# Interface swaps in a nanobody against a DUF2007 domain-containing protein

Target, a DUF2007 domain-containing protein from Marinilabiliaceae: MKRIIYGHRVDIEIYKALLEEADITCLVKNEFEEAASAGFGSGLPGNADLFVDESDFDKAETIINAYKESNE

Starting nanobody (VHH): QVQLVESGGGSVQPGESLRLSCQASGRGSFITTFAWYRQAPGKQRELVARITLADRAKYGDSAWGRFTISRDNTRNTVYLQMTSLNVEDTAVYYCNGETRKLRPGQPPADYWGRGTQVTVSS

Predicted starting complex, target first:
């Protein structure tokens, strides 16, 4: 899996929901929770990374960008 | 304030083709599922075709094998390519678009265009 976008958790959950509607497998990793779990004392609370399979990356990026242009 | 605007309707002869377009615009207008419906005089509105964000299409019985639905997410637009038209295809064609709740406090919504007339006659 490859990281496609980093941002505020609320926005990341929206992108995840869009990608799931498009049948794109994705994974959310909370930066703060992942860093704390691995013994690192860094990461911003409320932020997360979104990961997709590399084969879906271009399609997922198109969907996310189209959503942002219509809603931002 | 989401708007759906259809275009491409008109009058044609049996056996000819038309391509309908519908573009969504306005704040919050990213459509997850597009559909085409039609209503002929004296008949109930019926599903012609539906397409999801995964590009999965479903067709009504009257459209199977002759019509093709497609979408362009970069233009927030859905298309209906109609081929081998016959008189029974005469109807007003309506664009439908669904948004889903993606943010807290943003309700899911269902939007309709004003329709475009398709007339097939010799």
């Amino acid at each position: 899996m490859k990281r496609i976008i980093y941002g505020h958790r609320v926005d990341i959950e929206i992108y995840k929901a869009l990608l799931e509607e498009a049948d794109i497998t994705c994974l959310v990793k909370n930066e703060f929770e992942e860093a704390a779990s691995a013994g690192f004392g860094s990461g911003l609370p409320g932020n997360a990374d979104l990961f997709v399979d590399e084969s879906d990356f271009d399609k997922a990026e198109t969907i996310i960008n189209a959503y942002k242009e219509s809603n931002e | 304030q989401v708007q759906l605007v259809e275009s491409g309707g008109g009058s044609v002869q049996p056996g000819e083709s038309l391509r309908l377009s519908c573009q969504a615009s306005g704040r919050g207008s990213f459509i997850t599922t597009f559909a085409w419906y039609r209503q002929a005089p004296g008949k109930q509105r019926e599903l012609v075709a539906r397409i999801t964000l995964a590009d999965r299409a479903k067709y009504g019985d009257s459209a199977w094998g002759r019509f093709t639905i497609s979408r362009d997410n970069t233009r927030n637009t859905v298309y209906l390519q109609m081929t081998s038209l016959n008189v029974e295809d005469t109807a007003v064609y309506y664009c439908n678009g669904e948004t889903r709740k993606l943010r807290p406090g943003q309700p899911p919504a269902d939007y309709w265009g004003r329709g475009t007339q398709v007339t097939v006659s010799s």

Residues are numbered sequentially along each chain, not by an antibody scheme. The target site is mostly helical, with nonpolar surface from I14, L18, A22, I63, A66 and Y67 bordered by charged D11, E21, D23 and K59 and by the C-terminal S70, N71 and E72.

All structures and binding outcomes here are computational predictions, and none has been measured. Each mutant is built on and compared with the reference, the best design up to that point.

## 1. G28A/S29A/A54N

In binder CDR1, G28 forms a backbone hydrogen bond with target S70, and S29 grazes S70 and N71. In CDR2, A54 rests against target A22 and D23. G28A/S29A/A54N likely disfavors complex formation, with a large predicted loss.

No reliable pose emerges, so new contacts cannot be assigned. Asparagine may crowd the space that alanine fills, but the swaps cannot be separated.

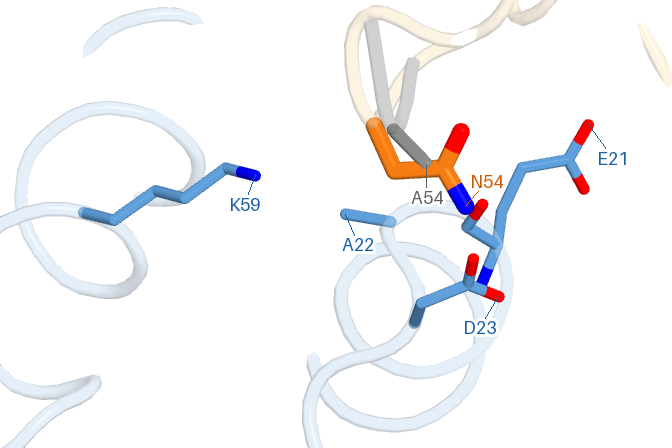
A54N overlaid on the reference pose near target E21, A22, D23 and K59, with the old side chain gray, the new one orange and target residues blue. In every panel, a dashed line is a polar contact in that particular model; the text counts only contacts that most of the models share.

## 2. L53Y

Binder L53, in CDR2, lies against target L18, E21 and A22. The L53Y variant is predicted to bind much less tightly than the reference.

The model cannot place it with confidence. A rigid ring with a polar hydroxyl probably fits poorly where leucine meets the helix.

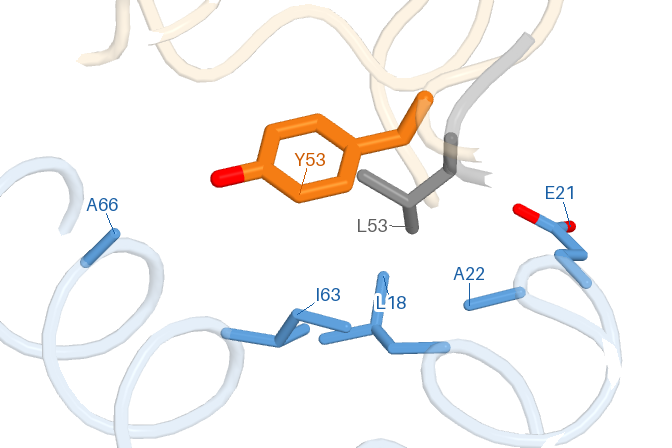
L53Y with target L18, E21, A22, I63 and A66.

## 3. T32V

Binder T32, in CDR1, contacts target E21. Adding T32V should make predicted binding tighter, and this mutant becomes the reference.

V32 only brushes target L18, while binder D55 gains a salt bridge with target K59. Valine resembles threonine with a methyl in place of the hydroxyl, which may better suit the edge of a nonpolar patch. The gain could also come indirectly, through the new salt bridge.

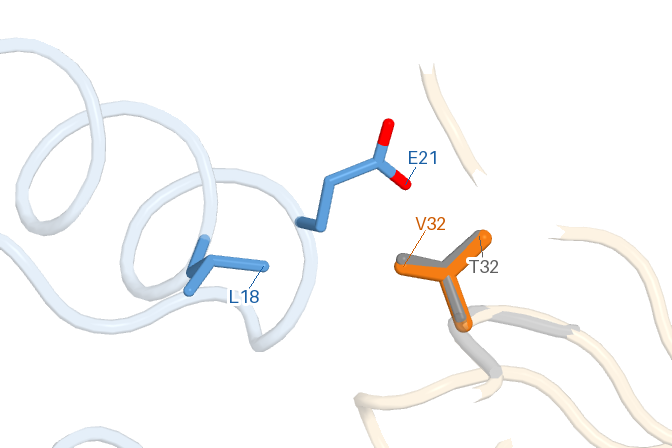
T32V with target L18 and E21.

## 4. G28D/L53Y/R56Q

Binder G28 bonds to the target S70 backbone, L53 now touches target L18, E21, A22 and I63, and R56 in CDR2 forms a salt bridge with target D23. G28D/L53Y/R56Q likely disfavors complex formation, by a wide computed margin.

The pose is unresolved. L53Y had a similar effect alone and may be sufficient here, leaving the cost of the added aspartate and the lost positive charge unknown.

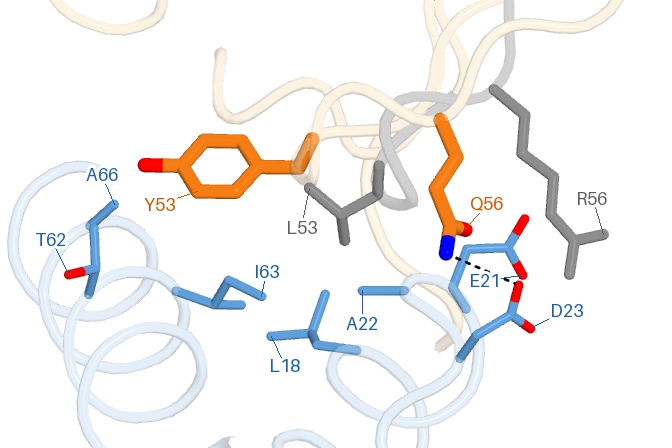
L53Y and R56Q with target L18, E21, A22, D23, T62, I63 and A66.

## 5. S29D

Binder S29 makes only glancing contact with target S70 and N71. The modelled complex with the S29D variant is less tight than with the reference.

D29 keeps the same light contacts, and binder R27 gains one with target E72, so contacts do not explain the decline. A negative charge may be unwelcome near the target's acidic C-terminal end.

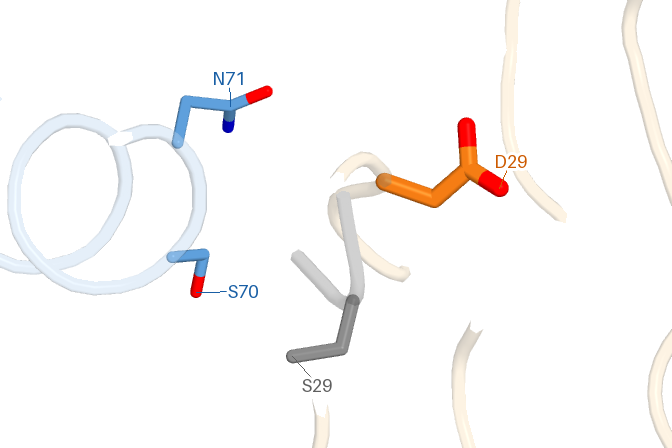
S29D with target S70 and N71.

## 6. R56K/P107E/D110S

Binder R56 pairs with target D23, whereas P107 and D110 in CDR3 have no persistent target contact. Adding R56K/P107E/D110S should leave predicted binding about the same, and the swaps are not carried forward.

K56 retains the salt bridge, E107 and S110 stay off the interface, and binder V32 picks up contact with target E21. Either positive side chain appears able to serve target D23.

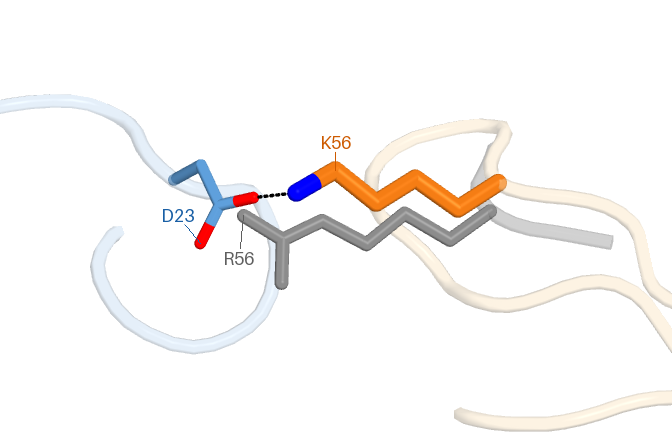
R56K with target D23.

## 7. F30L

Binder F30, in CDR1, sits against target L18, A66 and Y67. F30L likely disfavors complex formation, and the predicted effect is large.

No trustworthy binding mode remains. Leucine is still hydrophobic but is smaller and lacks a flat ring, so it probably cannot span these residues as phenylalanine does.

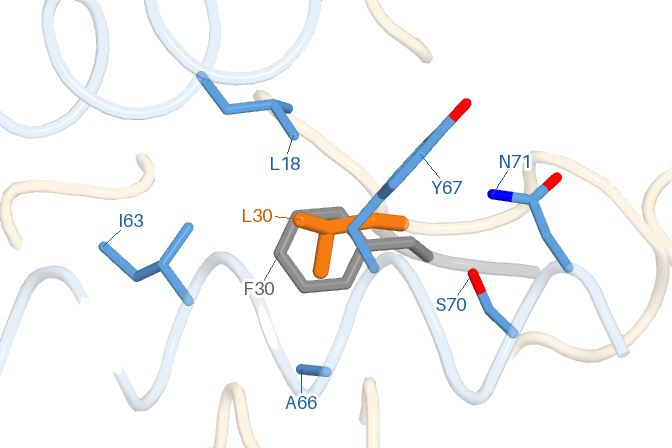
F30L with target L18, I63, A66, Y67, S70 and N71.

## 8. R27F/G28P/A54N

Binder R27, in CDR1, skims target S70, N71 and E72; G28 bonds to the S70 backbone; and A54 contacts target A22 and D23. The R27F/G28P/A54N variant is computed to bind far less tightly than the reference.

Its placement is uncertain. Proline lacks an amide hydrogen and restricts the backbone, which could disrupt the bond to target S70. A54N again accompanies a large loss, although it has not been tested alone.

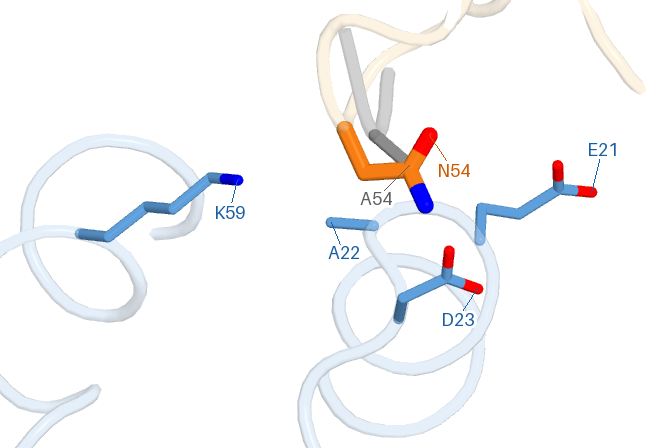
A54N overlaid on the reference pose, with target E21, A22, D23 and K59.

## 9. R27H/G28Y/L53W

Binder R27 and G28 meet the target's C-terminal end, while L53 lies against target L18, E21, A22 and I63. Adding R27H/G28Y/L53W should make predicted binding much weaker.

The prediction yields no dependable pose. Tryptophan is bulkier than the tyrosine already disfavored at position 53, so crowding is plausible, though the CDR1 swaps may contribute.

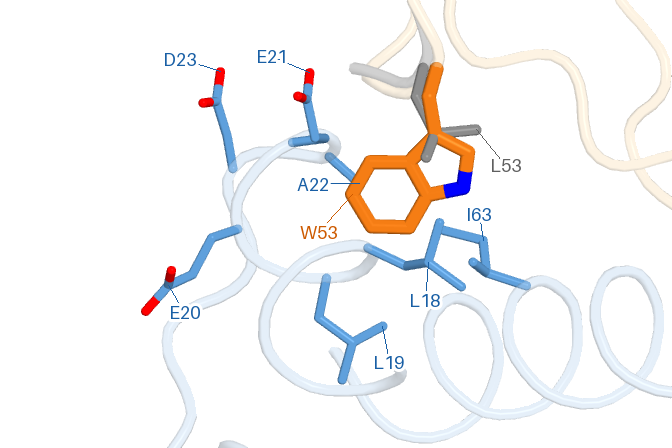
L53W overlaid on the reference pose, with target L18, L19, E20, E21, A22, D23 and I63.

## 10. F30Y

The ring of binder F30 engages target L18, A66 and Y67. F30Y likely disfavors complex formation, with a steep drop in predicted binding.

Y30 touches the same residues, so the contacts alone do not account for this. The added hydroxyl may be cramped or buried without a partner. Together with F30L, this suggests a site sensitive to both shape and polarity.

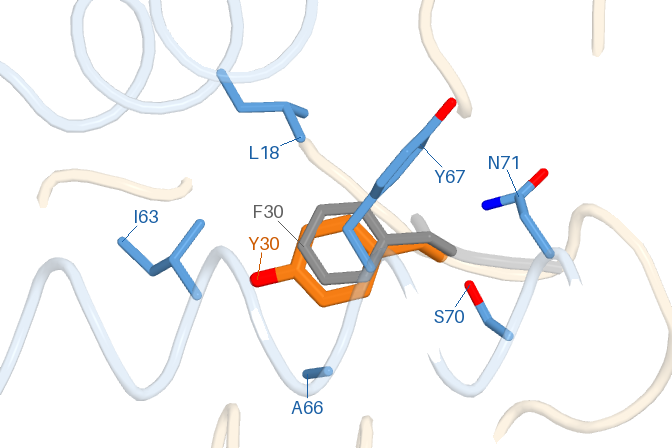
F30Y with target L18, I63, A66, Y67, S70 and N71.

## 11. S29R/F30N/R56N

Binder S29 grazes target S70 and N71, F30 covers target L18, A66 and Y67, and R56 pairs with target D23. The modelled complex with the S29R/F30N/R56N variant is far less tight than with the reference.

No convincing arrangement is found. Small, polar asparagine at position 30 is the leading suspect, since milder swaps there are already costly. Losing the charge at position 56 may add to the effect.

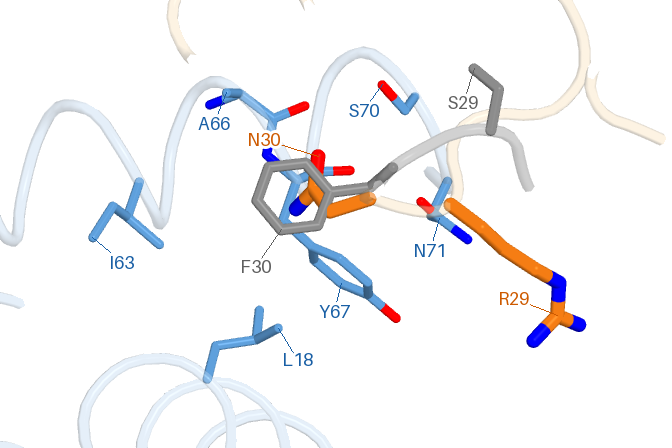
F30N and S29R overlaid on the reference pose, with target L18, I63, A66, Y67, S70 and N71.

## 12. G28Q/V32F/P107E

Binder G28 bonds to the target S70 backbone, V32 lightly touches target L18, and P107 has no lasting contact. Adding G28Q/V32F/P107E should make predicted binding tighter, and all three swaps enter the reference.

Q28 preserves the backbone bond, so glycine is not required for it. F32 lies against target L18 and E21, while E107 remains off the interface. The larger ring plausibly extends the nonpolar contact, but no swap can be credited individually.

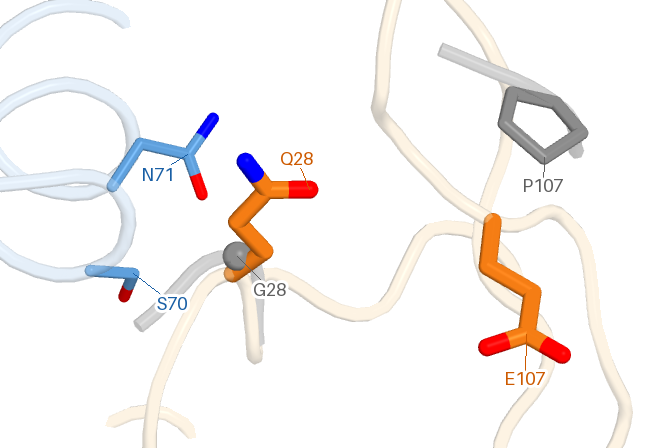
G28Q and P107E with target S70 and N71.

## 13. Q28G/F34M/R100K

Binder Q28 bonds to the target S70 backbone, F34 in CDR1 has no steady contact, and R100 in CDR3 forms a salt bridge with target E21. Q28G/F34M/R100K likely disfavors complex formation, by a large predicted margin.

G28 keeps the backbone bond, M34 stays off the target, and K100 both pairs with and rests against target E21. These contacts offer no explanation. Glycine might loosen CDR1, or methionine might alter its support within the nanobody.

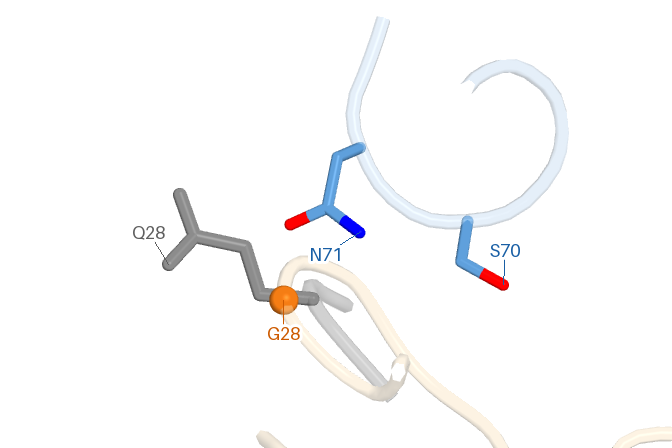
Q28G with target S70 and N71.

## 14. A57T/R100K/A109G

Binder R100 pairs with target E21, while A57 in CDR2 and A109 in CDR3 make no regular contact. The A57T/R100K/A109G variant is predicted to bind more tightly than the reference and replaces it.

K100 keeps the salt bridge and adds close packing with target E21. T57 and G109 have no stable contact, but indirect effects remain possible. Because R100K is accommodated here, the loss in mutant 13 more likely involves Q28G, F34M or both.

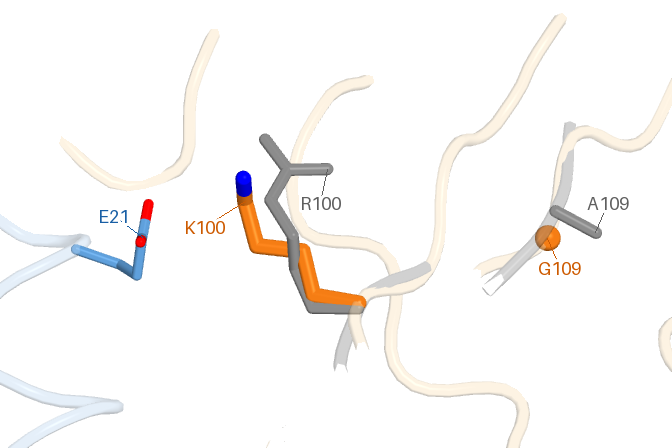
R100K and A109G with target E21.

## 15. L53F/D55L/L102M

Binder L53 contacts target E21, A22 and I63; D55 in CDR2 pairs with target K59; and L102 in CDR3 lies against target I14, L18 and Y67. Adding L53F/D55L/L102M should make predicted binding much weaker.

F53 trades target A22 for L18, L55 loses the salt bridge, and M102 keeps leucine's partners. Binder S29 gains a backbone bond with target S70, but binder F30, F32 and A54 lose contact with target L18, E21 and D23, respectively. The ring at position 53 may displace its neighbors, compounding the lost charge pair, although neither effect is isolated.

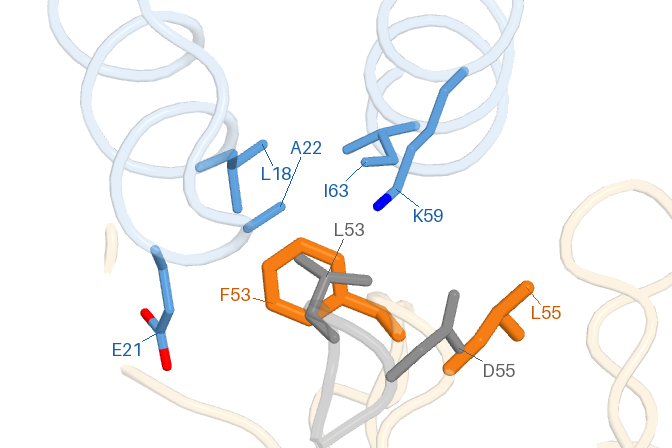
L53F and D55L with target L18, E21, A22, K59 and I63.

## 16. F32L

Binder F32 rests against target L18 and E21. F32L likely disfavors complex formation in the prediction and is not retained.

L32 touches only target E21. Binder L53 gains contact with target L18, but binder Q28 loses a hydrogen bond to the target N71 backbone and binder L102 loses target I14. Phenylalanine's broader face probably reaches L18 more effectively and helps seat the surrounding loops.

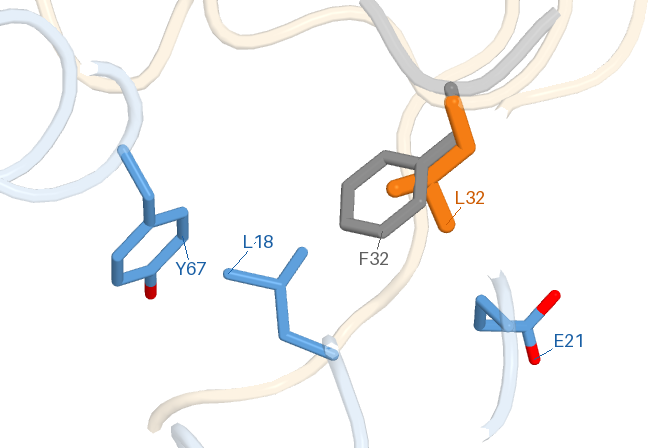
F32L with target L18, E21 and Y67.

## Final design and target preferences

The best design overall is mutant 14: QVQLVESGGGSVQPGESLRLSCQASGRQSFIFTFAWYRQAPGKQRELVARITLADRTKYGDSAWGRFTISRDNTRNTVYLQMTSLNVEDTAVYYCNGETKKLRPGQEPGDYWGRGTQVTVSS

It differs from the start by G28Q/T32F/A57T/R100K/P107E/A109G, has a confidently modelled interface and is predicted to bind far better.

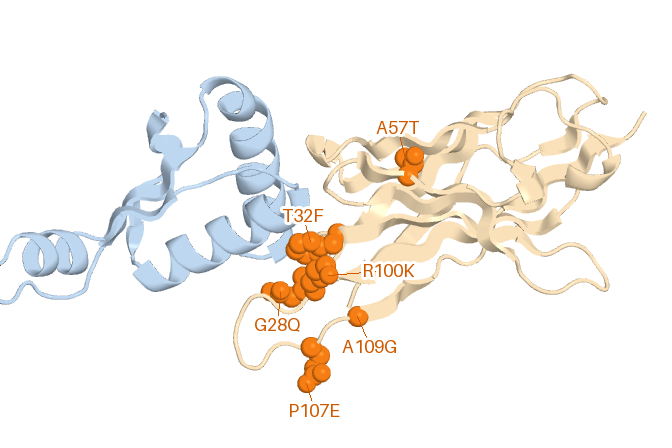
The final complex, with the target pale blue, the binder pale orange and side chains that differ from the start shown as orange spheres.

The predictions favor a closely fitted nonpolar center. Binder position 30 prefers phenylalanine against target L18, A66 and Y67. At position 32, beside target L18 and E21, valine improves on threonine and phenylalanine on leucine. Binder L53 meets target E21, A22 and I63, small A54 sits by target A22 and D23, and L102 covers target I14, L18 and Y67.

Around this center, the favored design has complementary charges: binder K100 to target E21, R56 to target D23 (where lysine also appears acceptable), D55 to target K59, and R103 to target D11 and E72. Binder Q28 hydrogen-bonds to target S70 and N71, and binder S29 and F30 also bond to N71.

The predictions argue against leucine or tyrosine at binder position 30, aspartate at 29 and tyrosine at 53. On evidence from combined swaps only, they also discourage other aromatic rings at 53, asparagine at 30 or 54, and removal of the charge at 55 or 56.